# Minibinder mutations at the exposed loops of a Parabacteroides lipocalin-like protein

The target was a lipocalin/cytosolic fatty-acid binding domain-containing protein from Parabacteroides, and the binder was a 70-residue minibinder. All structures and binding outcomes here were computed rather than measured.

Target sequence: MNLKLTIFTYILLMNTSCIQRDIDKTTIKTIDIDKYMGKWFEIARIDHRFEHNLVGVTAQYTKLPNGKIQVINSGYWNDFSGDFKTAKGVAKITNASEPGKLKVSFFLWFYAEYNIMELDSKNYSYALIGSNTSEYLWILSRTPQLPEETIRLLLNKAEQRGYDISIVKRIKQKE

Starting design: MLDFFLGEDDEEYQRIIAKYVLMKINGEPLPDDDDFPEREMTDEIADLIFEMMDFYYENGAEAFKKKYLN

Predicted complex (target, then binder):
């Protein structure tokens, strides 16, 4: 068997993994938004340009008097000795009948979807978040570490929704 | 597809974005997001914004104005 042919076939299959997928973006049906506020640690992501090379990524959500949500995302460049980066944005509910579907802006009037697809309804200790396309996915936690079985559960739910979990990256967190 | 989203005034729209990127860097007040029609944050727009910010931090305000606001 020719090794070059085997490698070529493997490369061709890997190239097809860049195709945007049809995904189930349905969101949780109920949420106590006050309990959702506060600090979240990013445990895993499908990597993208906004967070490329960031570690120790956190999000801080604070409810505003006008009903919007202040968003402060933070992270370290390359490693924990690197530059500390922050981004400030605003989020709002898309419509009251879909309380798990928000939209977020970090610049002017440009919005992206923020879809709370899974949420620990008892303790608000973890969440699975999506955006507009299959190229964006996050696992968030109240603690800097999640048990491996919880991570696997959330990844299985993402796979059932149509996400490519083979490209999900685990993100280092500081204690 | 980018031309479709930006229309025939791509250079003018990019100048508007550059104006607000500079204002954001300078800590100047920006308009409320509710004052303008919402648009999707596409990868192309995000790349442009990051490229503008990187250019500013590498080259400074005067070079930025010459490149993007002329």
């Amino acid at each position: 068997m020719n090794l070059k042919l085997t490698i070529f076939t493997y490369i061709l299959l890997m190239n097809t993994s860049c195709i945007q997928r049809d995904i189930d973006k349905t969101t949780i049906k109920t949420i106590d938004i006050d309990k959702y506020m506060g600090k979240w640690f990013e445990i895993a992501r499908i990597d993208h340009r906004f967070e490329h090379n960031l570690v120790g990524v956190t999000a801080q959500y604070t409810k505003l008097p006008n009903g919007k949500i202040q968003v402060i995302n933070s992270g370290y460049w390359n490693d924990f000795s690197g530059d500390f980066k922050t981004a400030k944005g605003v989020a709002k509910i898309t419509n009251a009948s879909e309380p798990g579907k928000l939209k977020v802006s970090f610049f002017l009037w440009f919005y992206a979807e923020y879809n709370i697809m899974e949420l620990d309804s008892k303790n608000y200790s973890y969440a699975l978040i999506g955006s507009n396309t299959s190229e964006y996915l996050w696992i968030l936690s109240r603690t800097p570490q999640l048990p491996e079985e919880t991570i696997r559960l959330l990844l299985n739910k993402a796979e059932q929704r149509g996400y490519d979990i083979s490209i999900v990256k685990r993100i280092k967190q500081k204690e | 597809m980018l031309d479709f989203f930006l229309g025939e005034d791509d250079e003018e729209y990019q100048r508007i974005i550059a104006k607000y990127v500079l204002m954001k860097i300078n800590g100047e007040p920006l308009p409320d997001d509710d004052d303008f029609p919402e648009r999707e944050m596409t990868d192309e727009i995000a790349d442009l914004i990051f490229e503008m910010m990187d250019f500013y931090y590498e080259n400074g305000a005067e070079a930025f104005k010459k490149k993007y606001l002329n």

The starting design wrapped around a hydrophobic target loop, F107 to Y111. Binder helix 2 lay against this loop, and the long binder loop that followed made backbone hydrogen bonds to it through R39 and M41. Binder D33, D34 and E38 formed salt bridges with a patch of target strand lysines, K68, K92 and K103. Helix 3 reached from the hydrophobic loop to target R49 and F50. Below, residues are the binder's unless assigned to the target.

## The long binder loop and its neighbours

Under P37W, predicted binding was worse than for the starting design. Both side chains only grazed target W109, but the mutant lost the packing of F36 on that residue and the salt bridges of D34. The proline may have held its neighbours in position.

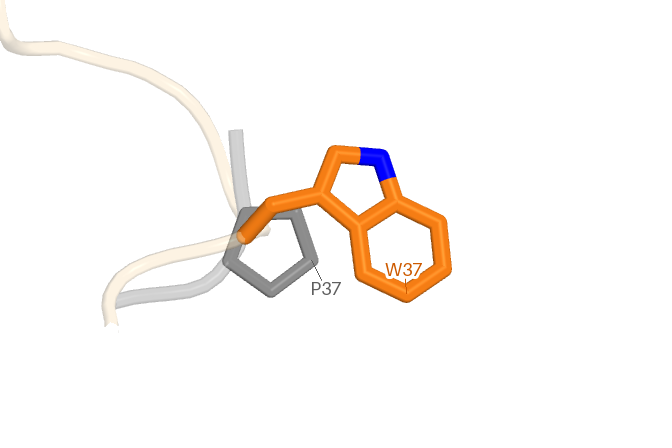
P37W is shown with no target residue near enough to draw; close-ups colour old side chains gray, new ones orange and target residues blue. Throughout, dashed lines are the polar contacts of just the one model drawn; the text counts only contacts that most of the models share.

With E38D in place, the target was predicted to be engaged about as well as by the starting design. The shorter acid still paired with target K92 and K103 and packed on target Y111, so length seemed to matter little.

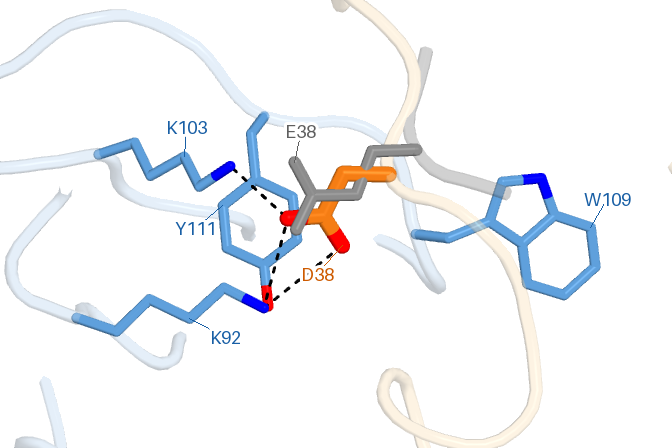
E38D is shown with target K92, K103, W109 and Y111.

The computed verdict on Y13Q with F36Y was improved binding, and this candidate became the best design so far. Position 13 in helix 2 gave up its contact with target F110, while the ring at 36 stayed on target W109. D33 gained packing on target V90, and E38 on target K103. The loop may have settled more closely, but neither mutation could be credited alone.

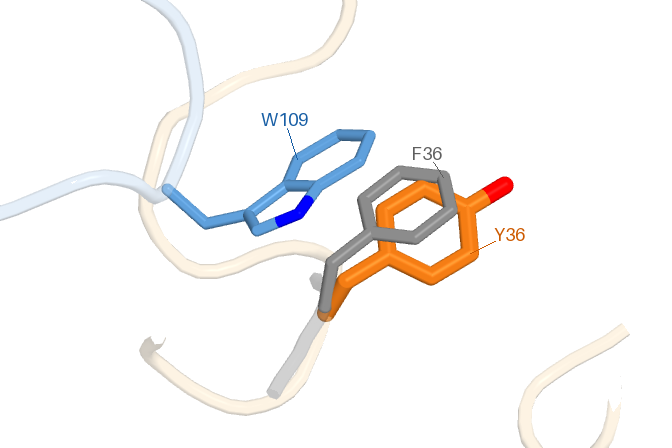
F36Y is shown with target W109.

In the D33P variant, predicted recognition of the target was better, and the proline was carried forward. The aspartate had paired with target K68 and K92 and touched target V90 and Y111, whereas proline packed on target L108 and W109. Nonpolar contact and a stiffer loop apparently outweighed the exposed salt bridges.

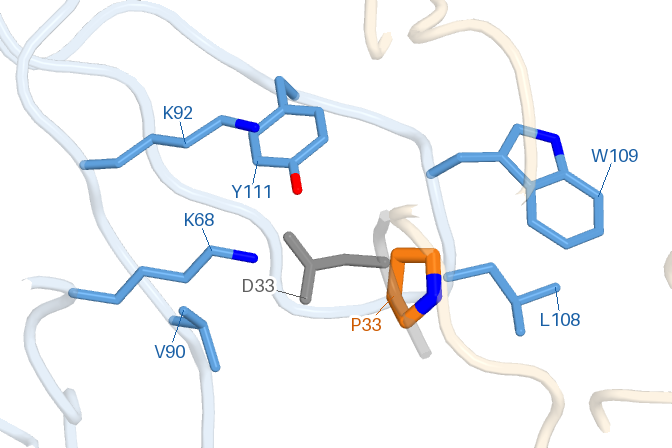
D33P is shown with target K68, V90, K92, L108, W109 and Y111.

Under L30A with M41S, modelled binding was far worse. Alanine no longer reached target L108, and P31 lost contact with target W109. Serine kept the backbone hydrogen bond to target Y111 and still touched target F110. Both mutations removed hydrophobic bulk, a plausible cost, although their effects were not separated.

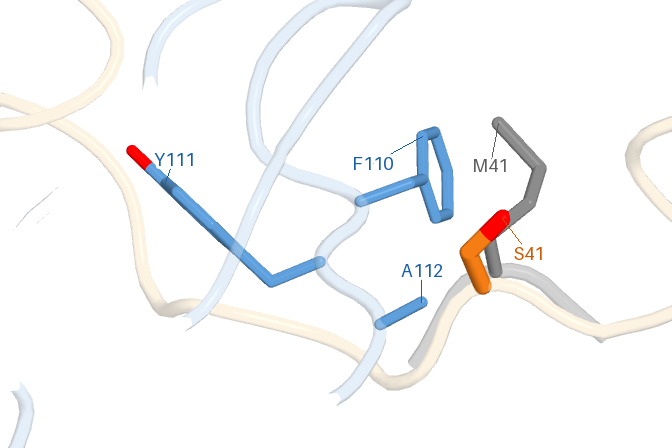
M41S is shown with target F110, Y111 and A112, with the old binder laid onto the new pose.

With L30K, P33F and Y36N in place, predicted engagement was far worse than for the best design so far. The original residues had covered target L108 and W109. The candidate could not be placed reliably on the target, so no new contacts could be interpreted.

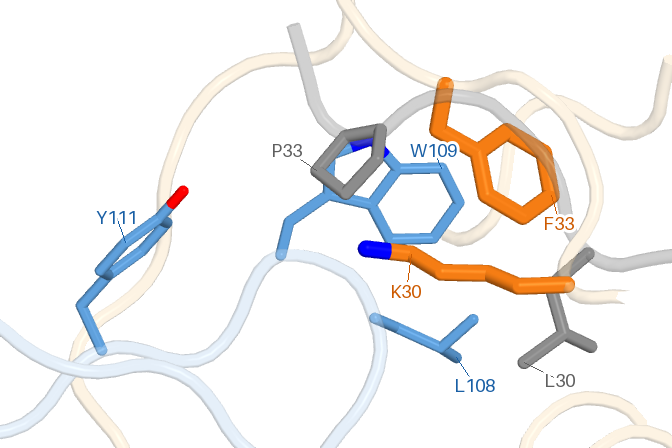
P33F and L30K are shown with target L108, W109 and Y111.

## Helix 3 and the central contacts

The computed verdict on F50H was essentially unchanged binding. This helix 3 position packed on the target's own F50 with either ring, suggesting that the contact tolerated some polarity.

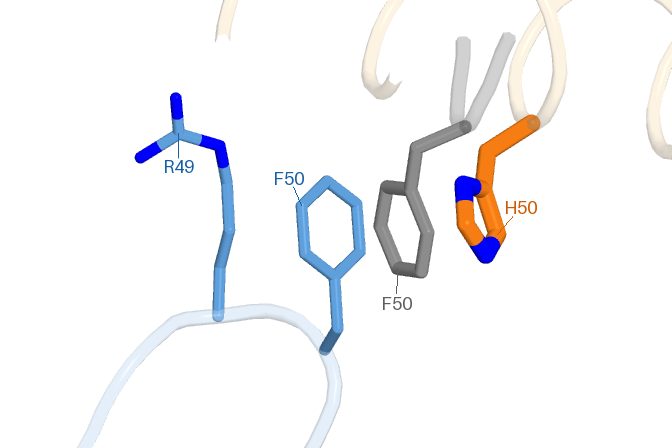
Binder F50H is shown with target R49 and F50.

In the variant combining F5Y, I17A and E38P, predicted recognition was poorer. Position 5 had no stable target contact and position 17 only brushed target F107, before or after mutation. Proline at 38 stayed on target Y111 but could not pair with target K92 and K103. Y20 and P31 also left target W109, although K24 gained a hydrogen bond to the backbone of target F106. The lost salt bridges may have contributed but were not isolated.

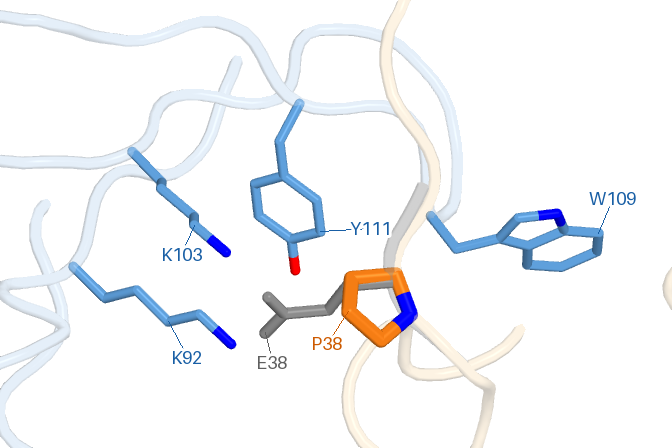
E38P is shown with target K92, K103, W109 and Y111.

Under R39H, modelled binding was largely unaffected. Histidine kept the backbone hydrogen bonds to target W109 and Y111 and the packing on target W109 and F110. This loop position appeared to work mainly through its backbone.

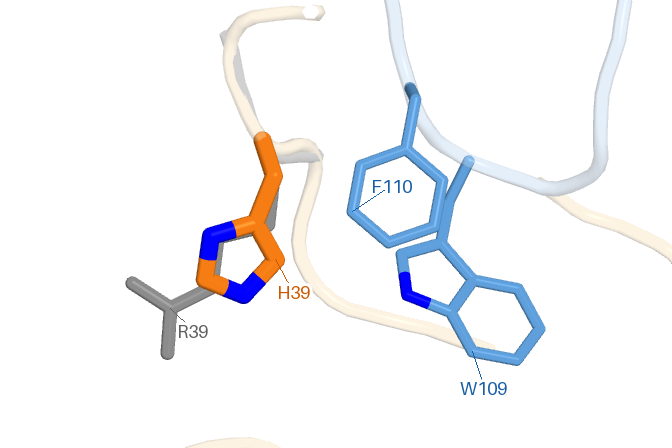
R39H is shown with target W109 and F110.

With F50L in place, predicted engagement matched that of the best design so far. Leucine also packed on target F50, indicating that an aromatic ring was unnecessary.

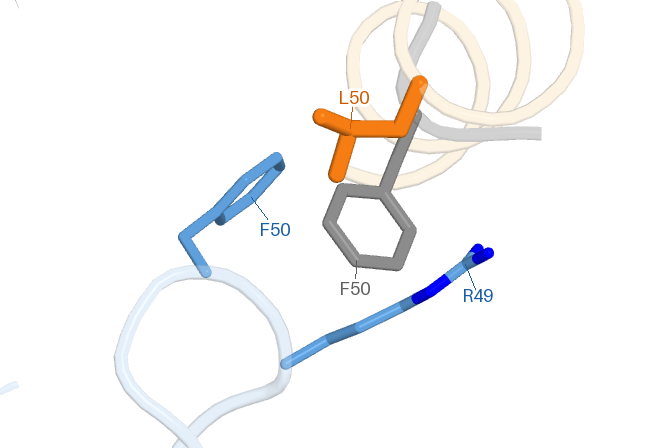
Binder F50L is shown with target R49 and F50.

The computed verdict on Y36S with F50Q was reduced binding. Serine still touched target W109 and glutamine still touched target F50, but P31 and P33 both lost target W109, with P33 gaining target Y111. The ring at 36 may have organised the loop around the tryptophan, though the glutamine could also have been responsible.

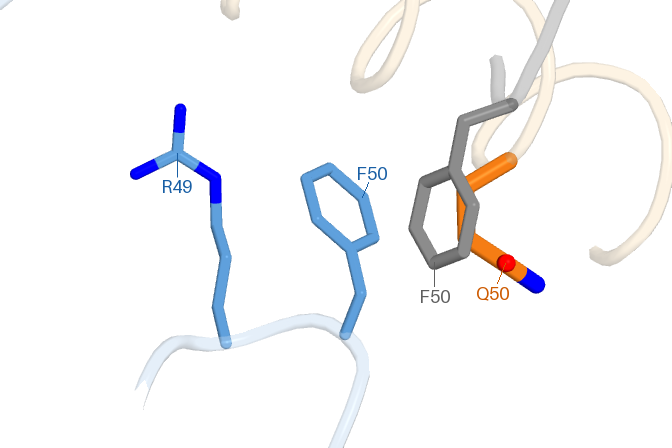
Binder F50Q is shown with target R49 and F50.

In the variant with M41D and D43N, predicted recognition was far poorer, and the binder shifted. Aspartate at 41 lost both the packing on target F110 and the backbone bond to target Y111. Position 43, in helix 3, had hydrogen-bonded to target Y136 near the like charge of target E135, but now only grazed target N15. Contacts with target L108 and W109 were also lost, and new ones, including a salt bridge from D32 to target K68, did not compensate. A charge beside target F110 was probably unfavourable, although it was not tested alone.

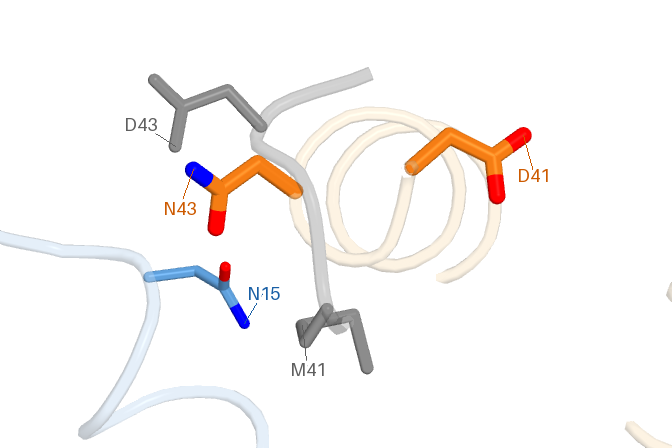
M41D and D43N are shown with target N15, with the old binder laid onto the new pose.

## The lysine patch and the hydrophobic loop

Under E38K with D54P, modelled binding was far worse, and the binder adopted a different pose. Lysine lost the glutamate's contacts with target K92, K103 and Y111. Position 54, previously without a stable contact, only brushed target I7. Charge repulsion or proline distorting helix 3 could each have contributed.

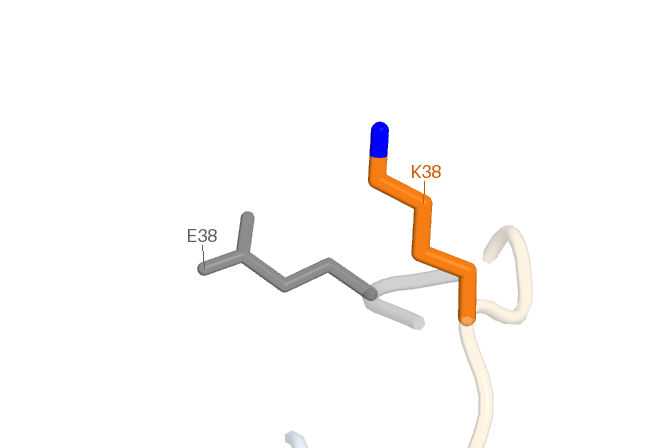
E38K is shown with the old binder laid onto the new pose and no target residue near enough to draw.

With E38R and E40F in place, the target was predicted to be engaged about as well as by the best design so far, but in a different pose. Arginine made no stable contact, while position 40 traded a hydrogen bond to target N132 for packing on target W109. Charge reversal at 38 was thus not always costly, perhaps because the new aromatic contact supported another arrangement. The candidate was not retained.

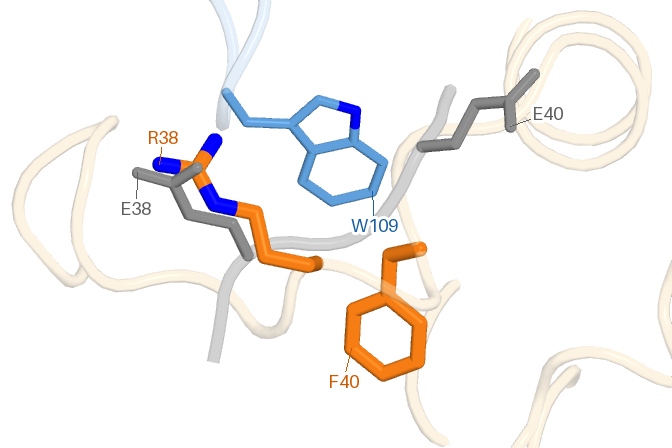
E38R and E40F are shown with target W109, with the old binder laid onto the new pose.

The computed verdict on L30M with Y36F was roughly unchanged binding. Methionine kept the contact with target L108 and phenylalanine that with target W109, although P31 lost the latter. Similar hydrophobic side chains seemed sufficient, and the tyrosine hydroxyl dispensable.

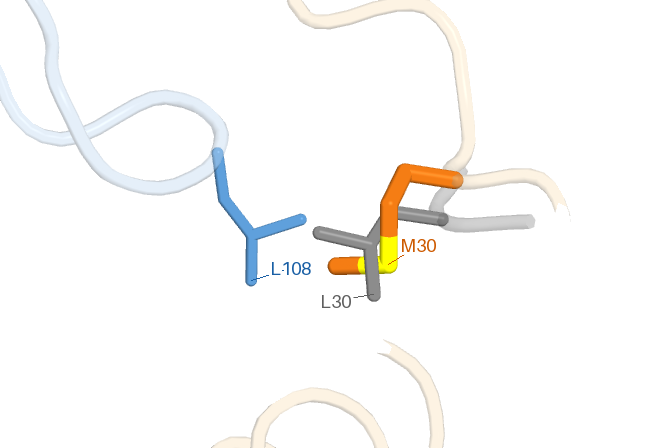
L30M is shown with target L108.

In the variant with M1A and P33I, predicted recognition was poorer. Position 1 made no stable contact in either form, and isoleucine packed on target L108 and W109 as proline had. The contacts did not explain the decline, which may have reflected the loss of proline's backbone constraint.

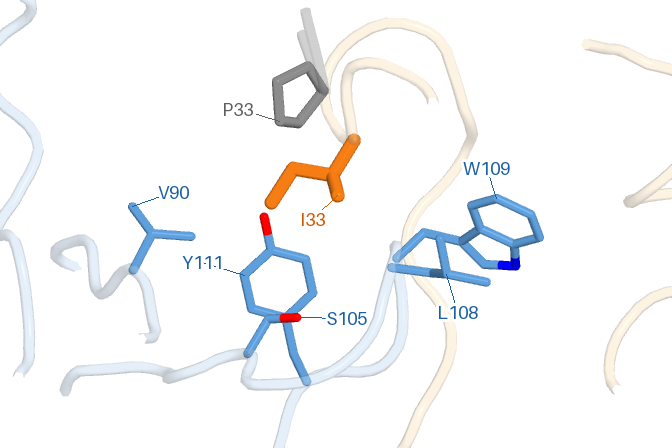
P33I is shown with target V90, S105, L108, W109 and Y111.

## The helix surfaces

Under L2I, N26L and E51D, modelled binding was better, and all three mutations were kept. Positions 2 and 26, in helices 1 and 2, remained without stable target contacts. In helix 3, D51 formed a salt bridge with target R49 that the glutamate had not, and D47 gained a backbone hydrogen bond to the same arginine. This was the most visible explanation, but E51D was not tested alone.

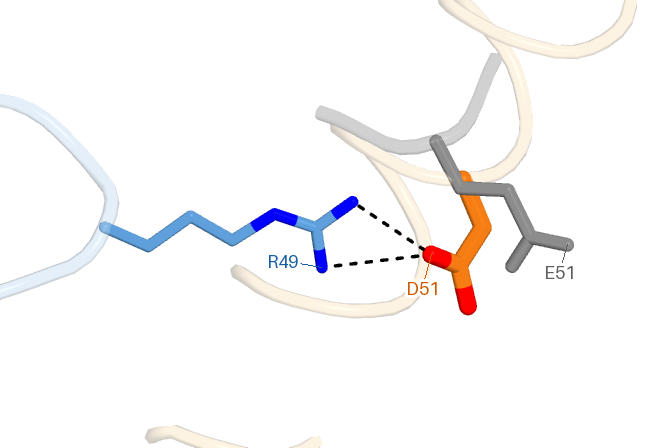
E51D is shown with target R49.

## What the target favoured

That candidate was the best overall, carrying L2I, Y13Q, N26L, D33P, F36Y and E51D. Its interface was modelled confidently, and its predicted binding was far better than that of the starting design.

Final design: MIDFFLGEDDEEQQRIIAKYVLMKILGEPLPDPDDYPEREMTDEIADLIFDMMDFYYENGAEAFKKKYLN

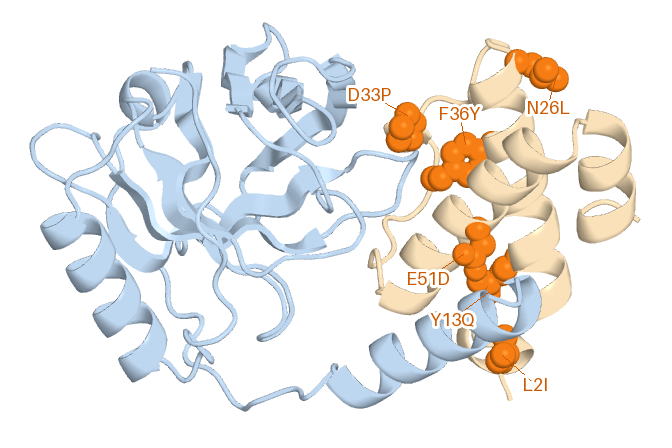
The final complex is shown with the target pale blue, the binder pale orange and side chains that differ from the start as orange spheres.

The predictions favoured nonpolar cover for target F107 to Y111: leucine or methionine at 30, proline at 33 and 37, an aromatic ring at 36 and methionine at 41. Backbone hydrogen bonds from 39 and 41 anchored this region, with arginine or histidine serving at 39. Y20, V21, K24, P31, I45 and I49 added packing but were never varied.

Around this core, the predictions favoured acids facing basic target residues: D34 at target K68, glutamate or aspartate at 38 between target K92 and K103, and D47, D51 and D54 around target R49. Position 50 accepted phenylalanine, leucine or histidine.

The changes to avoid, by these predictions, were tryptophan at 37 and, less certainly because they came in combinations, small or polar residues at 30, 36 and 41, larger residues at 33, proline or lysine at 38, and proline within helix 3.